Biochemist: A proline in one of the target's loops has binder tyrosine, lysine and glutamate side chains gathered around it. The target is DELTA-sagatoxin-Srs1a, and the design is a 66-residue minibinder with three helices.

Target: MEIVEALNFGADLLQTTLAVTGALNAFSPRRQCSVHITNLSDRYTLENPRTYSCRGSCVDPLPPRILPSSSGGAVFAKTPRTGRGFSGIATYDLLDGSTGEASEQMAVMFKVPYDLNFKANAYAVGVFDVNKKINKYFYENMTRNTEASVTKGRAKGPSLIHECQSVTIRATMSDCAAPVIKVHVSDN

Starting binder: DEQIKKLYYIYLQYIDKYGDSPEAIKTTKELYKIVLELSKNDDVKDDKYLWELRNLIEQYLDEKEQ

The predicted pose of the binder on its target:
């Protein structure tokens, strides 16, 4: 009852401003990147997801948590009517089951170029301090960064293997207009 | 569930169109209060669209307060 009233007030607030557009589906499903994450860690729960998108948006969000031996995913879609590629980041905190705390987060970044004839899809995985904010600055650092906390590659290249003291992250990415990134997280 | 998903997509469209306006900051702060209250409710706190909506709002406000 009160939940429904709160949702209706939120929707009415936004829709009053949006009435001119009437746009129900502003995001094109043809240009998408899917991220599928399998948690093979016995020690860590993937929790507190965050995303960042550039020239796109997250249209199917990550679940709030991925338990050991479980999977979850997200879908990002390109903003329509741009002549540019799109990119995004998905992160999870690594909640340590033995301590009940998280000190690190994992990140998956992707870039889907506008013209695949010139550039291949690219992606990266890494592990960062849990307190780093996932914003424009973080995204720019992941794309240009040469730090050891990030392992980068192209979809046409070999799979990514990022090893750190807590986990190993393995990832692959398909090289097409609607790629799928498959990510495995395991204990070290 | 479906209502939270609709609210999420409405906010995505709103920010796409009005995100650079000063009115969007005020409107987003009002929505944030609603989302924080919903996040305390056991029936909906684990809804993935509510979770992402909250994170998107927090990210937006953080960027605009720089």
């Amino acid at each position: 009852m009160e939940i429904v009233e709160a949702l209706n007030f939120g929707a009415d607030l936004l829709q009053t401003t949006l009435a001119v557009t009437g746009a129900l589906n502003a995001f094109s499903p043809r240009r998408q990147c899917s991220v599928h994450i399998t948690n093979l860690s016995d020690r860590y729960t993937l929790e507190n997801p965050r995303t960042y998108s550039c020239r796109g948006s997250c249209v199917d969000p990550l679940p709030p948590r991925i338990l050991p031996s479980s999977s979850g995913g997200a879908v990002f879609a390109k903003t329509p009517r741009t002549g540019r590629g799109f990119s995004g980041i998905a992160t999870y905190d690594l909640l340590d089951g033995s301590t009940g705390e998280a000190s690190e987060q994992m990140a998956v970044m992707f870039k889907v170029p506008y013209d695949l004839n010139f550039k291949a899809n690219a992606y990266a995985v890494g592990v960062f301090d849990v307190n780093k904010k996932i914003n424009k600055y973080f995204y720019e650092n992941m794309t240009r960064n040469t730090e050891a906390s990030v392992t980068k590659g192209r979809a046409k290249g070999p799979s990514l293997i990022h090893e750190c003291q807590s986990v190993t992250i393995r990832a692959t990415m398909s090289d097409c207009a609607a790629p799928v990134i498959k990510v495995h997280v395991s204990d070290n | 569930d479906e209502q939270i998903k609709k609210l999420y997509y409405i906010y995505l469209q709103y920010i796409d169109k009005y995100g650079d306006s000063p009115e969007a900051i005020k409107t987003t702060k009002e929505l944030y209060k609603i989302v924080l209250e919903l996040s305390k409710n056991d029936d909906v706190k684990d809804d993935k669209y509510l979770w992402e909506l909250r994170n998107l709002i927090e990210q937006y406000l953080d960027e605009k307060e720089q």

How should I read the outcomes?

Structural biologist: All structures and binding outcomes here are computed, not measured. Each mutant is built on the current lead and compared with it.

Biochemist: What does Q13K in the binder's first helix do?

Structural biologist: It ranks about the same and is not kept. Q13 lies against target L18 and A23 and hydrogen-bonds to the backbone of L24. Lysine retains only the L18 contact, which suggests that the hydrogen bond contributes little.

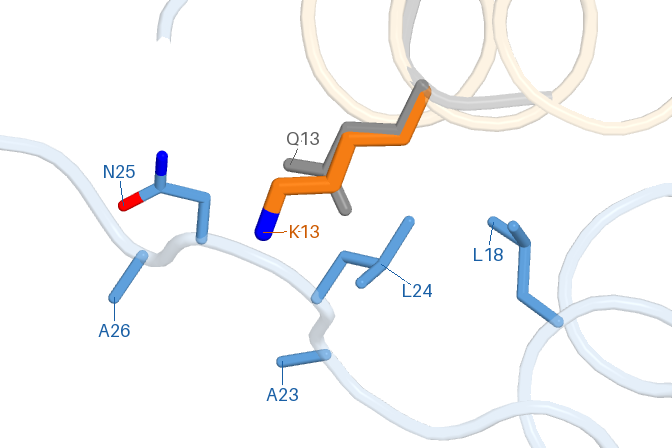
Q13K, with the old side chain gray, the new one orange, and target residues including L18, A23 and L24 blue. These views use one predicted model apiece and draw its polar contacts as dashes; the text goes by what most predictions agree on, which may be fewer bonds.

Biochemist: And L12K in the first helix with E52D in the third?

Structural biologist: That mutant ranks far lower. In the lead, L12 rests on target F27 and S57, while E52 hydrogen-bonds to target T51 and touches P61. The mutant cannot be placed reliably. A charge beside phenylalanine or a shorter reach toward T51 could be responsible.

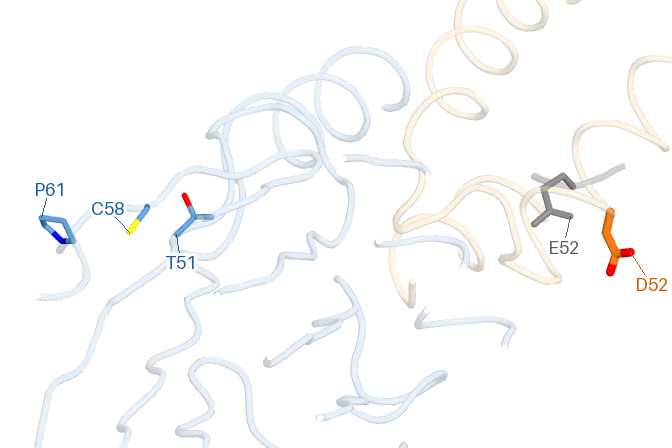
E52D beside target T51, C58 and P61.

Biochemist: What about Y14M and Y49I, in those same two helices?

Structural biologist: They are predicted to impair binding greatly. Binder Y14 covers target L14 and L18, and Y49 meets target P61. Flat rings may fit these nonpolar surfaces better, but the mutant's binding position is uncertain, and neither replacement can be blamed alone.

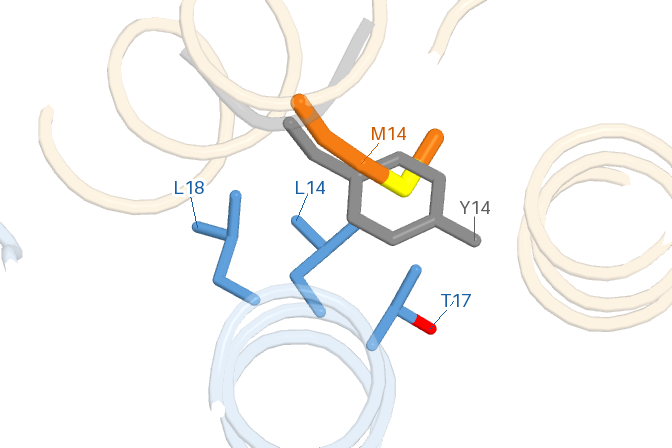
Y14M with target L14, T17 and L18.

Biochemist: How does E52Q fare?

Structural biologist: It ranks higher and becomes the current lead. Glutamine keeps the hydrogen bond to target T51 and the P61 contact, though packing against T51 is lost, as is binder N55's contact with target R50. Those contacts do not explain the gain. Perhaps a neutral amide costs less than a carboxylate to withdraw from water.

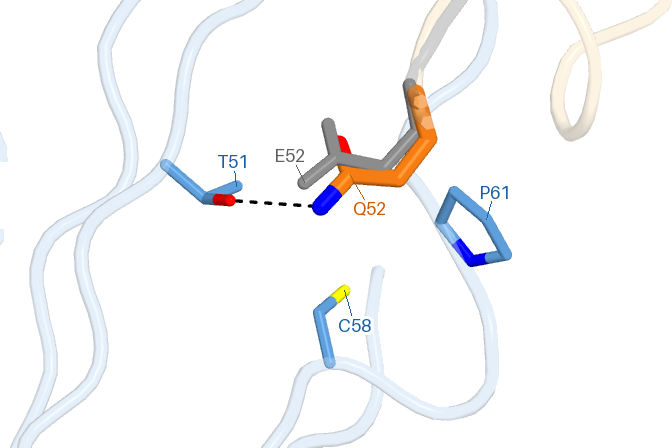
E52Q near target T51, C58 and P61.

Biochemist: What happens next door, with W51S?

Structural biologist: This one ranks much lower. The binder's tryptophan spreads across target N48, P49 and P64, whereas serine only grazes P49. A broad ring probably buries proline surface that a small polar group leaves exposed.

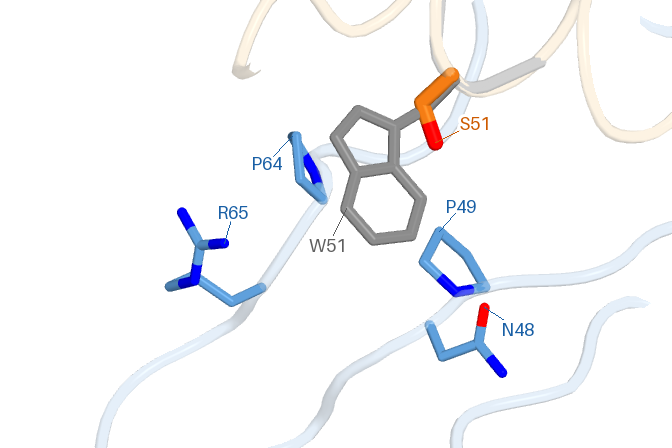
W51S among target N48, P49, P64 and R65.

Biochemist: And Q13K together with Y18F, both in the first helix?

Structural biologist: The pair is predicted to impair binding. Binder Q13, now only brushing the target, becomes a lysine lying against target L18 and L24. Phenylalanine keeps the contacts with target T17 and L18 and adds T21, but lacks the hydroxyl that bonds to T17's backbone. I suspect that loss, although Q13K alone is neutral on a different lead, so the comparison is imperfect.

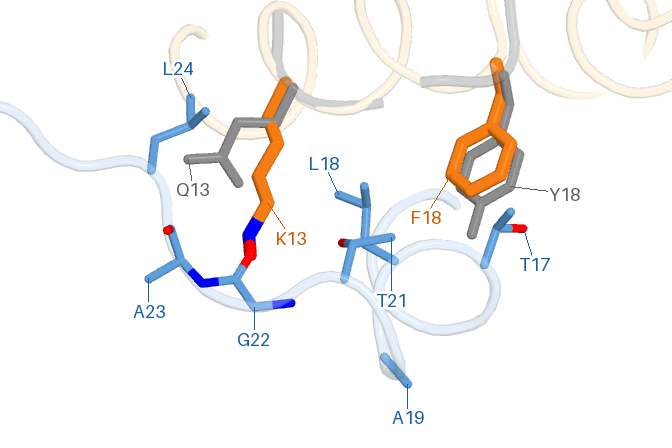
Q13K and Y18F with target T17, L18, T21 and L24.

Biochemist: What does Q59R do, late in the third helix?

Structural biologist: It ranks lower. Glutamine hydrogen-bonds to the backbones of target T51 and I134. Arginine keeps the T51 bond and leans on target Y52, but loses I134. The amide seems better shaped to bridge these separate stretches of chain.

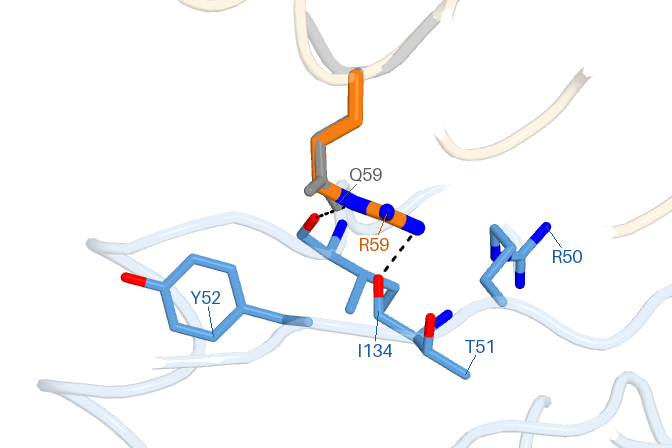
Q59R with target R50, T51, Y52 and I134.

Biochemist: How about an aromatic replacement, Q13Y?

Structural biologist: Predicted binding hardly changes. Glutamine skims target L18, T21 and A23, and tyrosine merely skims V20, so the ring apparently finds little to bury.

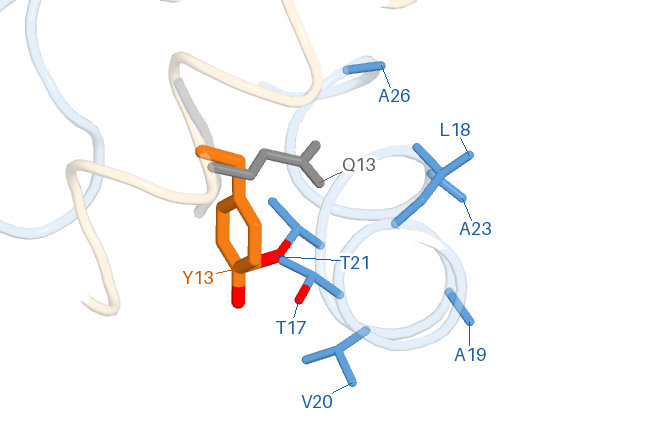
Q13Y near target L18, V20, T21 and A23.

Biochemist: And D46E, in the loop before the binder's third helix?

Structural biologist: It ranks level with the current lead, which stays. Both acids form a salt bridge with target R65, whose flexible side chain presumably accommodates either length.

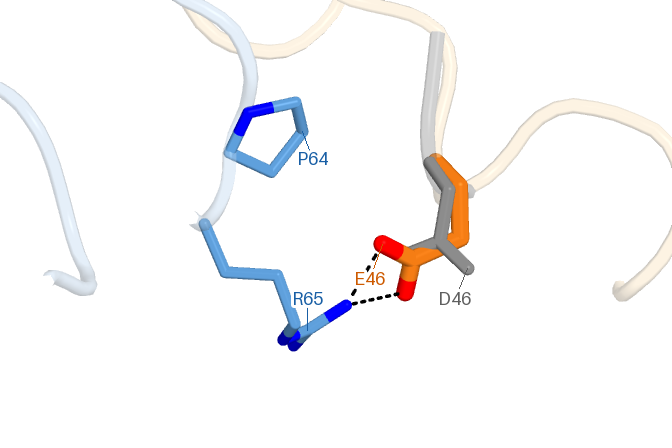
D46E beside target P64 and R65.

Biochemist: What comes of swapping charges in the second helix, with K26E and E30K?

Structural biologist: The ranking is essentially unchanged. Binder position 26 has no lasting target contact in either form. At position 30, both side chains rest against target L13, probably through their methylene groups, which are available whatever the charge.

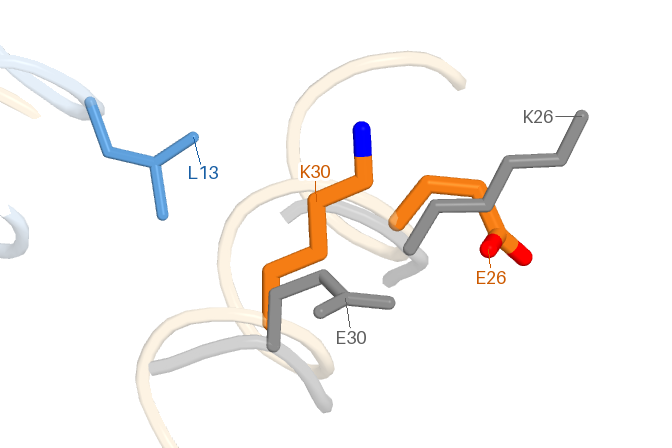
E30K and K26E, shown with target L13.

Biochemist: What about Y9H in the first helix?

Structural biologist: Histidine is predicted to impair binding. It preserves tyrosine's hydrogen bond to the backbone of target V59 and its contacts with L24 and V59, but loses A23 and F27. A new hydrogen bond from binder Y49 to target D60 does not compensate. The larger, less polar ring likely suits this hydrophobic patch.

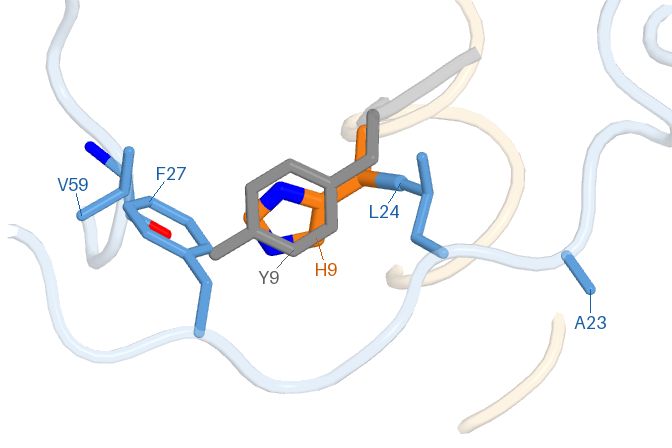
Y9H among target A23, L24, F27 and V59.

Biochemist: And I4V with I10Q, in that same helix?

Structural biologist: This mutant ranks higher, so both replacements join E52Q in the current lead. Valine touches target L7 just as isoleucine does. Binder I10 sits against target L14 and V20, while glutamine only brushes A11, L14 and T16. Elsewhere, binder D43 gains a contact with target I3, and binder Y18 loses one with target L18. A polar residue may suit a partly exposed position 10, but the contacts offer no clear explanation, and neither replacement earns separate credit.

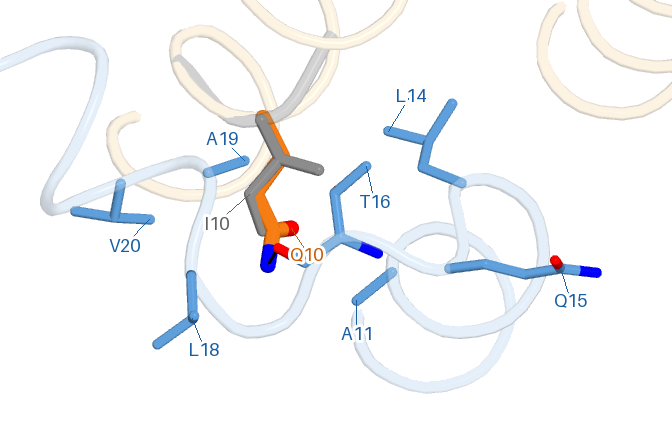
I10Q with target A11, L14, T16 and V20.

Biochemist: What do the reversions Q10I and Q52E do together?

Structural biologist: They rank far lower. Isoleucine settles against target L14 and Q15, glutamate adds packing against target T51 while keeping the hydrogen bond, and binder Y18 regains target L18. More contact is therefore no guarantee of better predicted binding. Since V4 remains, at least one of the glutamines appears to matter.

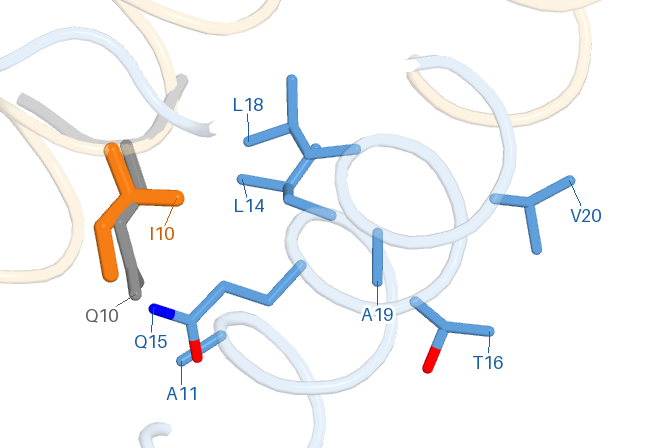
Q10I near target L14, Q15 and L18.

Biochemist: How does Y49F in the third helix come out?

Structural biologist: It roughly ties with the lead and is not kept. Either ring lies against target P61, and binder Y9 picks up a contact with target V20. The hydroxyl at position 49 looks dispensable.

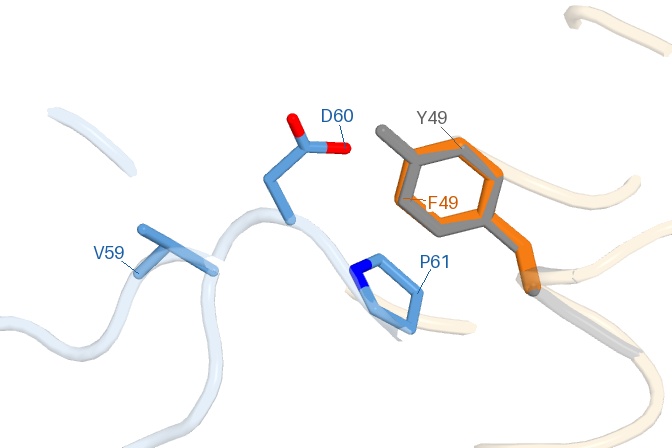
Y49F beside target V59, D60 and P61.

Biochemist: And Q13K on this lead?

Structural biologist: There is no appreciable change in rank, so glutamine stays. Lysine rests on target A23, in place of glutamine's glancing contacts with L18, A19, G22 and A23. That fits a tolerant position at the edge of the interface.

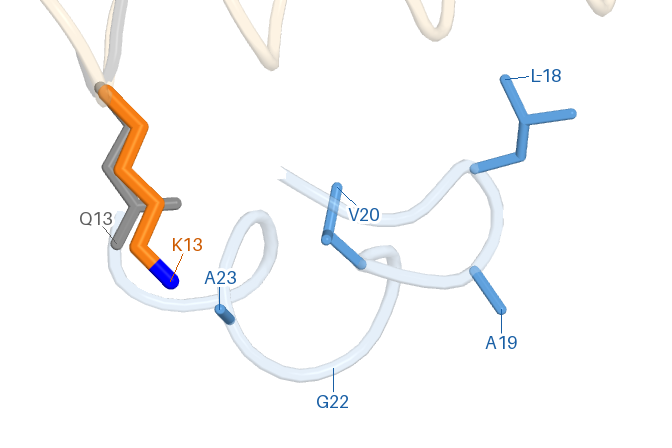
Q13K with target L18, A19, G22 and A23.

Biochemist: Which design is best overall?

Structural biologist: The one carrying I4V, I10Q and E52Q. It ranks far higher than the start, and its interface is predicted with confidence.

Final binder: DEQVKKLYYQYLQYIDKYGDSPEAIKTTKELYKIVLELSKNDDVKDDKYLWQLRNLIEQYLDEKEQ

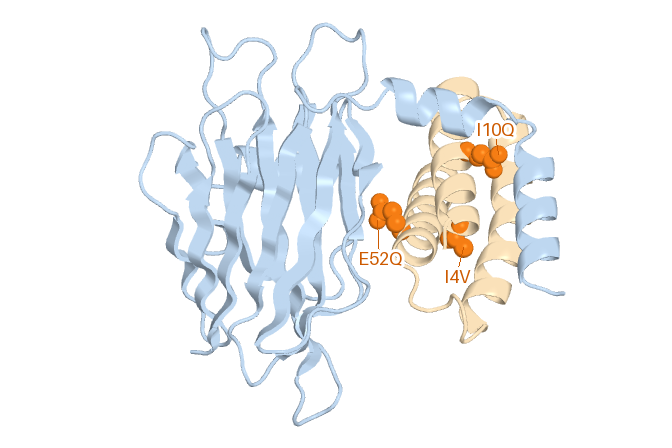
The final complex, with the target pale blue, the binder pale orange, and side chains that differ from the start as orange spheres.

Biochemist: So what does this target want from a binder?

Structural biologist: The predictions favor covering two surfaces. The target's N-terminal helix, from I3 to L14, takes hydrophobic binder residues such as L7, Y11, L31, I34 and L38, though their roles rest on modelled contacts alone. The neighboring surface favors large rings: binder W51 over target P49 and P64, Y9 against target L24 and V59, and tyrosine or phenylalanine at position 49 on target P61.

Around those rings, the predictions favor neutral amides, with binder Q52 bonding to target T51 and Q59 bridging T51 and I134. Binder V4 and Q10 are favored as a pair. Either acid at position 46 serves target R65, and positions 13, 26 and 30 tolerate the single replacements or charge swap tried.

They argue against shrinking the binder's rings at 9 or 51, restoring the acid at 52, or placing arginine at 59. Keeping binder L12, Y14 and the hydroxyl of Y18 also looks prudent, though that evidence comes only from paired replacements.